Engineer: The starting design is a nanobody against a SnoaL-like protein from the Rhizobium/Agrobacterium group.

Target: MAYRQPQNLQVIRPVQVLPETIDDFFTALNDEDLAGVVRGFASDAVINDQMQELSGIEEIIGWAEQDIIGFHVRAAILDTRLRPSGAIVSAKITGDFNAPGLPEPLIMLFYFVLSDNLIDQLIILRSGV

Starting binder: EVQLLESGGGEVQPGGSLRLSCAASGFTISGYTMSWYRQAPGKQREWVSTILRDGDTFYAESVKGRFTISRDNAKNTLYLQMSSLRAEDTAVYYCAKMQLRGPDSNRRFYNYWGQGTLVTVKP

Predicted structure:
């Protein structure tokens, strides 16, 4: 019988490498690159940002310009989990929000569905913490 | 007062080319996201192309590689260069200026619209 090594009581999951399309999305967001944020989306993509639905490139442009770039949003990736057709990304979010009662840190979950290396669907939810 | 006036429409054979113009007044086009839309008879208005404030451009899949959006800031004019035209490109073409509404609206923006210019691609 082969020697059984002791299990590490703390499970450490290695950081997963993000698909290039998703990595480019966060890079563009953090650089305030409006075109870069939008370019990763399919033309018929759907975003659900905290229960507000946006459909198609023109609505996504408005969202990116107003809600991402306009508030100087930054995202620091905390965790990534690859899925068969996308990824789930946990990120610490900062920006020029003027909303009382936001948690500190503000952690958001980004659920990406990719099709043909473009974002087909993105769901953004506040983490339960 | 925002005004948008399209011109340059007309009849063309399949495979032909047209250049649409949109003269803007009441604002400076380089400060805003500007778009072209089209509406064929009996169909919903459909997005065609957008140019961002920084000059970056986006296209619907149906026109990518055939249409080019551009602007002339000195003339305050938006353009749509159309080539390799097909029967399905027949529509009234509209120039649009994006007006942002704020983050809490169910609709992020609305458009100021021009009157439209008709493009007919013969069968």

How does it sit?

Analyst: Every structure and binding outcome here is computed rather than measured. The nanobody covers a mostly helical, acidic surface. Its CDR2 residues T50, L52 and F58 lie against a nonpolar patch formed by target L34, A35, V38 and I61. Binder T33 hydrogen-bonds to target E65, while binder R53 and R108 form salt bridges with target E65 and D67, respectively. This design is our baseline until another improves on it.

Engineer: True or false: the binder mutation L52→R strengthens binding.

Analyst: False; predicted binding gets far weaker. The leucine rests against target L34, A35 and I61, and the arginine design has no reliable pose. Burying a charge there is probably costly.

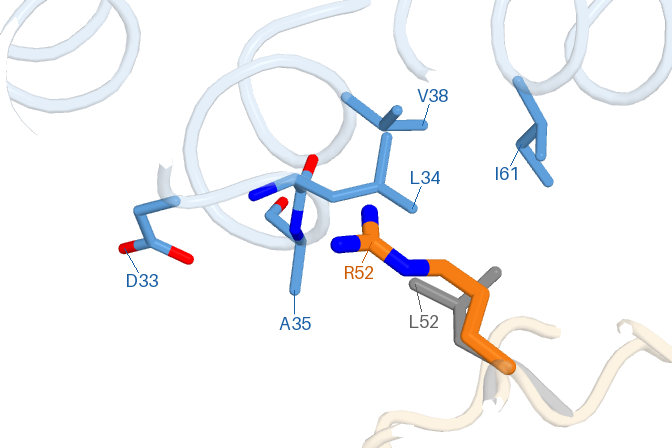
L52→R overlaid on the earlier pose, with the old side chain gray, the new one orange and target D33, L34, A35, V38 and I61 blue. Throughout, dashed lines are the polar contacts of just the one model drawn; only those that persist from model to model count as bonds in the text.

Engineer: What happens to affinity with F58→I?

Analyst: Predicted affinity falls sharply. The ring contacts target A35, V38 and R39, and with isoleucine the binder cannot be placed confidently. Being hydrophobic is apparently not enough.

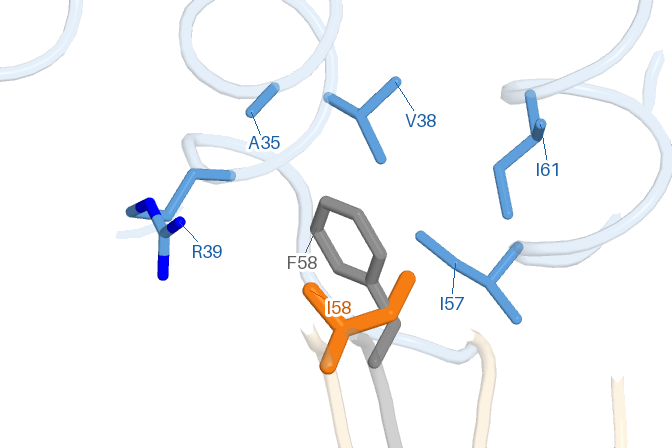
F58→I beside target A35, V38, R39, I57 and I61.

Engineer: Is the F58→W design stronger or weaker than the baseline?

Analyst: Much weaker, as modelled, with no dependable pose. Tryptophan is still aromatic, but may be too bulky for the space phenylalanine fills.

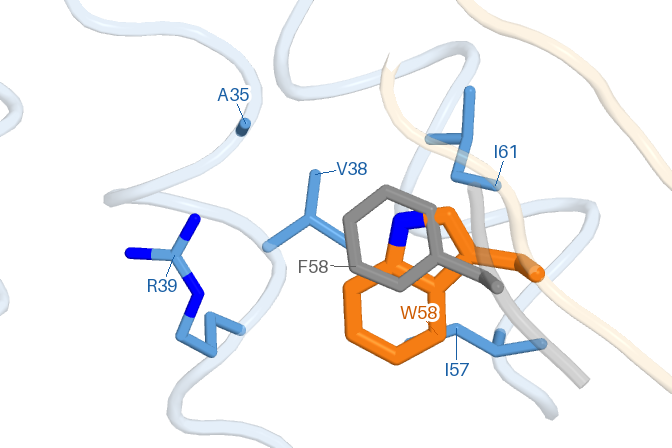
F58→W beside target A35, V38, R39, I57 and I61.

Engineer: Judge L52→Y: does binding drop?

Analyst: Yes, predicted binding drops steeply. No convincing pose emerges, so I can only infer that a large ring with a hydroxyl fits poorly on leucine's nonpolar patch.

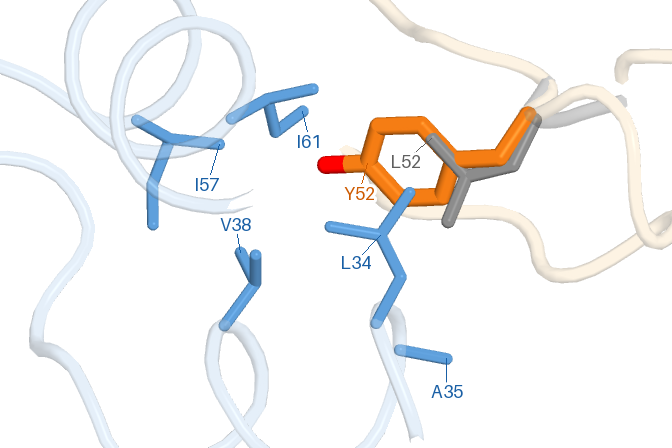
L52→Y overlaid on the earlier pose, near target L34, A35 and I61.

Engineer: True or false: G31→S in CDR1 strengthens binding.

Analyst: False; predicted binding is essentially unchanged. Neither residue makes a lasting contact with the target, and the baseline keeps glycine.

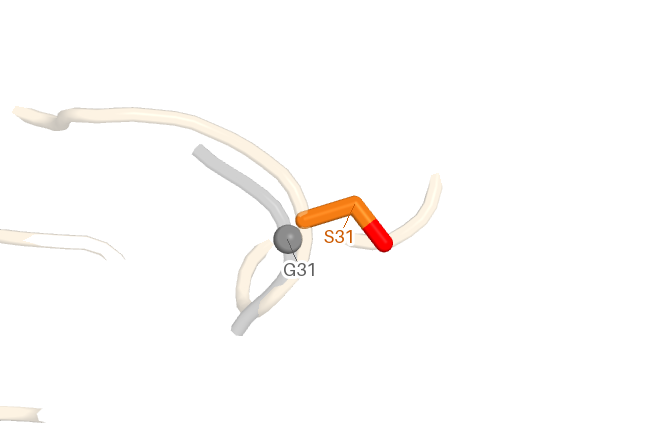
G31→S, with no target residue near enough to draw.

Engineer: What does F58→N do to affinity?

Analyst: Computed affinity falls a long way, and the pose is uncertain. A small polar amide probably cannot replace the ring's packing against target A35, V38 and R39.

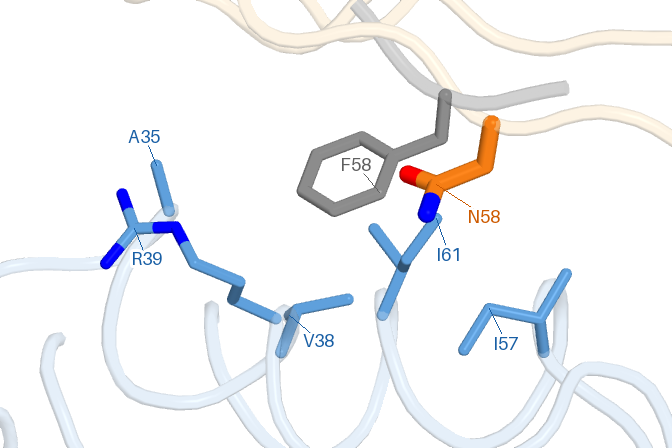
F58→N beside target A35, V38, R39, I57 and I61.

Engineer: Does R53→P in CDR2 make a stronger binder or a weaker one?

Analyst: A weaker one, by prediction. Arginine's salt bridge to target E65 disappears, and proline makes no stable contact. Other contacts shift both ways, but the missing charge pair is a likely cause, and proline may also constrain the loop.

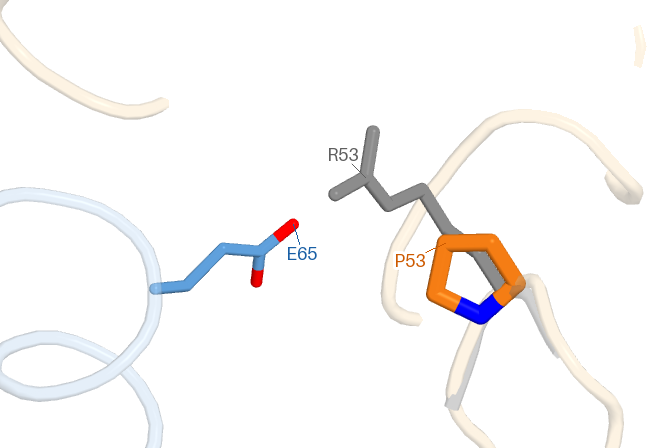
R53→P beside target E65.

Engineer: Judge L100→K in CDR3: does binding drop?

Analyst: No, predicted binding climbs, and this becomes the baseline. Leucine lies against target E65 and Q66, whereas lysine only grazes Q66. Elsewhere, binder Y37 gains a hydrogen bond to target E58, binder F58 takes over from L52 against target I61, and binder G102 loses its backbone hydrogen bond to target Q66. The benefit may come from that resettling, or from added positive charge near an acidic surface.

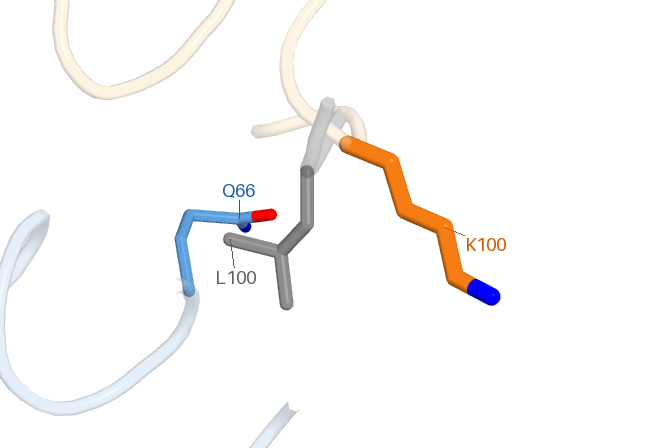
L100→K near target Q66, with the old binder overlaid on the new pose.

Engineer: True or false: D56→L in CDR2 strengthens binding.

Analyst: False; modelled binding is far weaker. In this baseline, the aspartate touches target A35 and forms a salt bridge with target R39. Leucine cannot pair with that charge, and the design has no trustworthy pose.

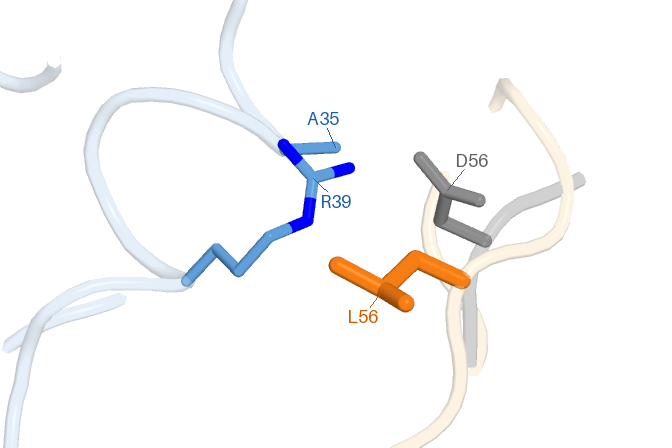
D56→L beside target A35 and R39.

Engineer: What happens to affinity with D56→F?

Analyst: It is predicted to fall heavily. Phenylalanine still meets target A35, but the bridge to R39 is gone. A bulky nonpolar group seems unsuited to this spot.

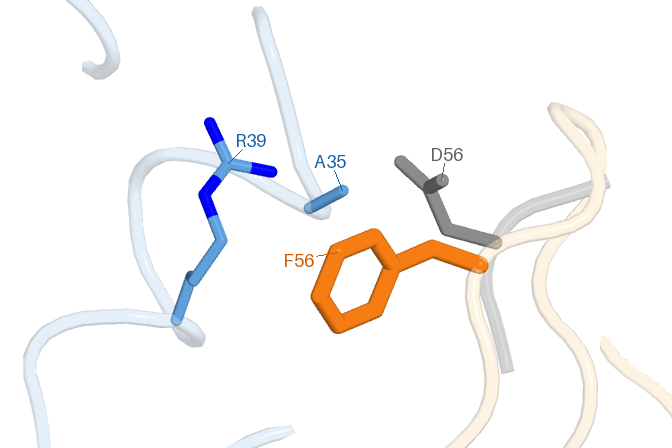
D56→F beside target A35 and R39.

Engineer: Which describes R101→N in CDR3: stronger than the baseline, or weaker?

Analyst: Weaker, in the prediction. A salt bridge to target D67 gives way to a backbone hydrogen bond with target Q66, and binder K100 settles against Q66 too. These apparently do not repay the lost charge pair.

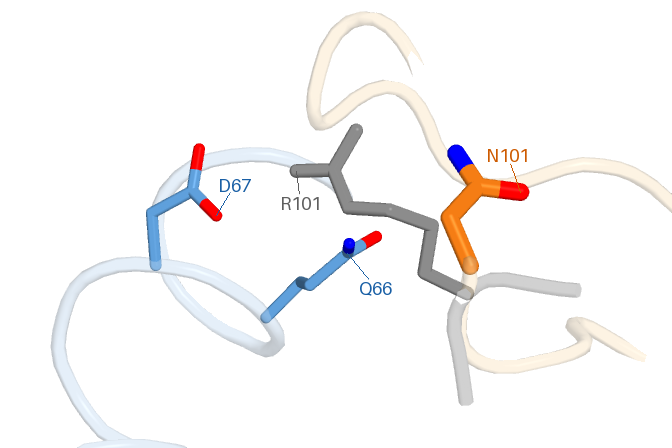
R101→N beside target Q66 and D67.

Engineer: Judge D54→E in CDR2: does binding drop?

Analyst: No, computed binding improves, and E54 joins K100 in the baseline. The aspartate sits near target D33, negative against negative, while glutamate has no persistent contact in this model. Binder R108 also gains packing against target Q52. The longer side chain may let the charges separate more easily.

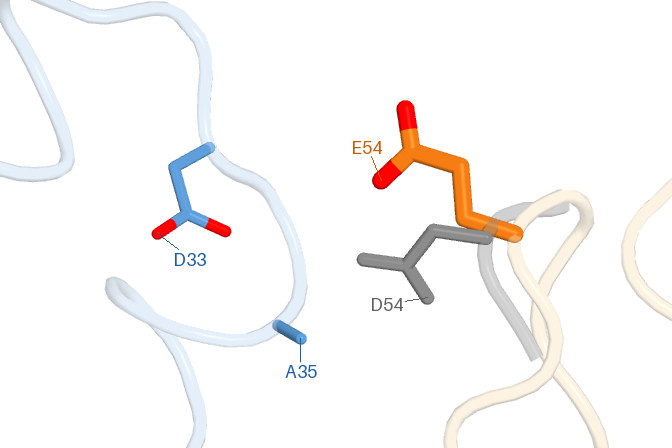
D54→E beside target D33 and A35.

Engineer: True or false: D56→S strengthens binding.

Analyst: True, predicted binding improves, and S56 is carried forward. Serine gives up the salt bridge to target R39 and only brushes it and A35, so the contacts do not explain the gain. The result does suggest that leucine and phenylalanine suffer from their bulk or nonpolar character more than from the missing bridge.

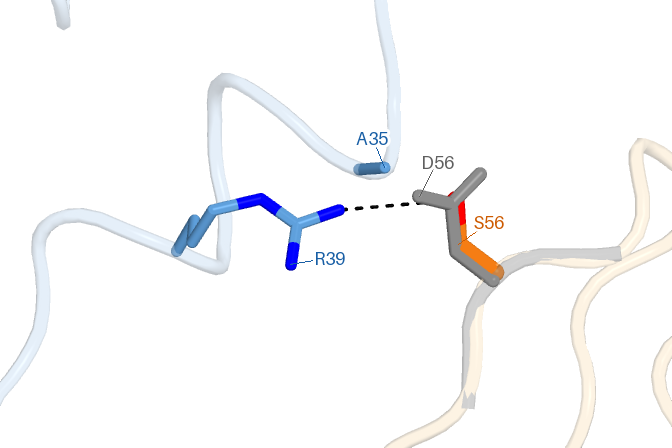
D56→S beside target A35 and R39.

Engineer: What happens to affinity with I29→L in CDR1?

Analyst: Predicted affinity holds steady. Neither of these similar side chains consistently reaches the target, and I29 stays.

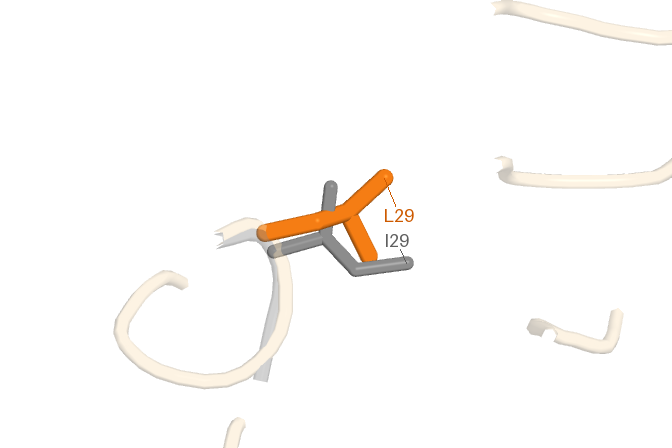
I29→L, with no target residue near enough to draw.

Engineer: Is the S56→L design stronger or weaker than the baseline?

Analyst: Far weaker, as computed. Leucine presses on target A35, which serine only skims. Although some contacts form elsewhere, binder F58 loses target A35 and binder R53 loses its bridge to target E65. The extra bulk plausibly nudges CDR2 out of place.

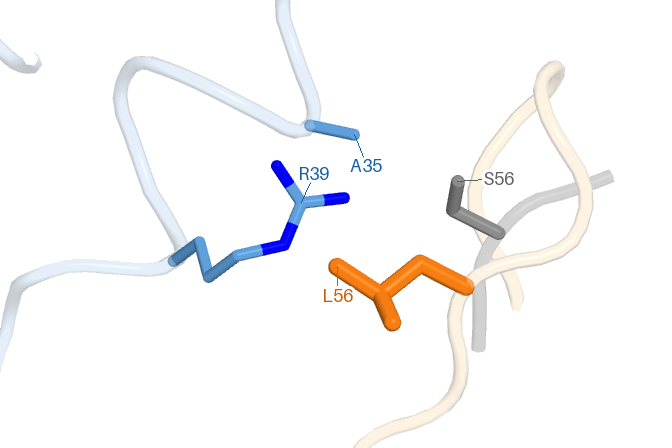
S56→L beside target A35 and R39.

Engineer: Judge K100→N: does binding drop?

Analyst: Yes, it is expected to drop. Lysine lightly touches target Q66, and asparagine is just as loosely placed by target E65, Q66 and G70. Several contacts rearrange, with binder R108 losing target W63. Lysine outperforming both neutral residues suggests that its charge matters.

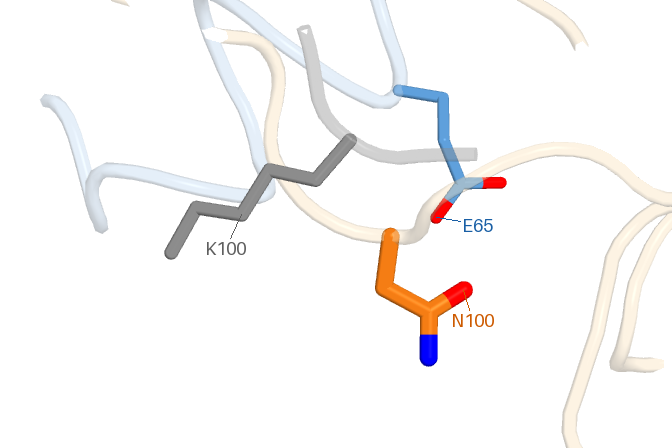
K100→N near target E65, with the old binder overlaid on the new pose.

Engineer: True or false: R101→N strengthens binding now that the baseline has E54 and S56.

Analyst: False; predicted binding again gets weaker. The bridge to target D67 is lost, and this time asparagine holds no contact of its own. Binder F109 picks up target Q66, which seems too little to compensate.

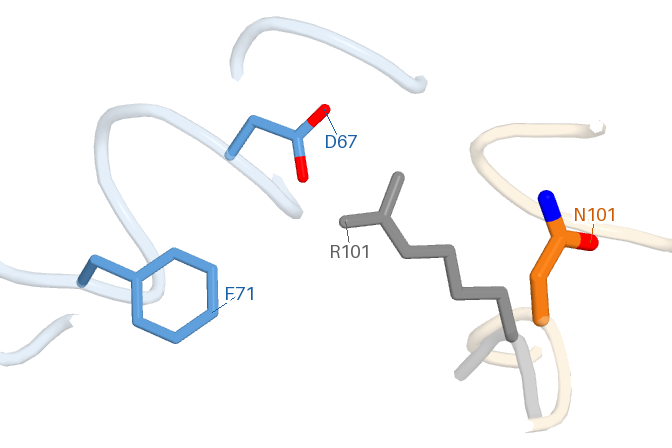
R101→N beside target D67 and F71.

Engineer: Which design comes out best overall?

Analyst: D54→E + D56→S + L100→K, which has a confidently modelled interface and is predicted to bind far better than the start.

Its sequence: EVQLLESGGGEVQPGGSLRLSCAASGFTISGYTMSWYRQAPGKQREWVSTILREGSTFYAESVKGRFTISRDNAKNTLYLQMSSLRAEDTAVYYCAKMQKRGPDSNRRFYNYWGQGTLVTVKP

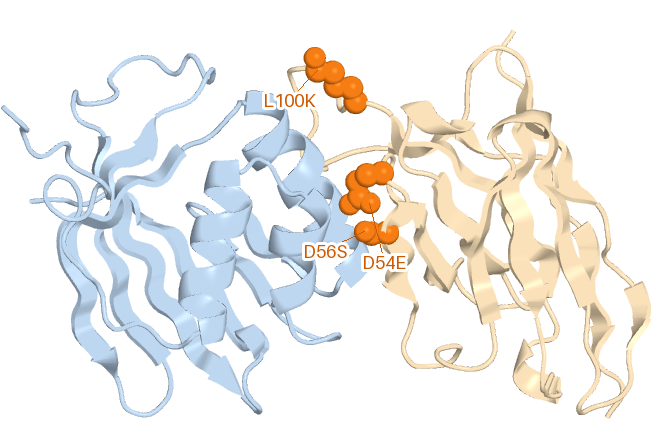
The whole final complex, with the target pale blue, the binder pale orange and the side chains changed by D54→E + D56→S + L100→K as orange spheres.

Engineer: What does this target want from a binder?

Analyst: The predictions favor closely fitted nonpolar packing alongside positive charge. Binder L52 covers target L34 and A35, while binder F58 covers target A35, V38, I57 and I61. Arginines at binder 53 and 101 pair with target E65 and D67, and lysine is preferred at binder 100 even without a salt bridge.

The final model also has binder R108 bridging target D49 and D67, binder T33 and Y37 supplying hydrogen bonds, and binder W47, T50 and F109 adding packing, though no mutation tests these.

In CDR2, the predictions favor small, polar serine at 56 and glutamate over aspartate at 54. E54 is still near target D33 in the final model, so relief of repulsion remains a tentative explanation. They disfavor bulky nonpolar residues at binder 56, removing the positive charge at 53, 100 or 101, and every replacement tried for L52 or F58.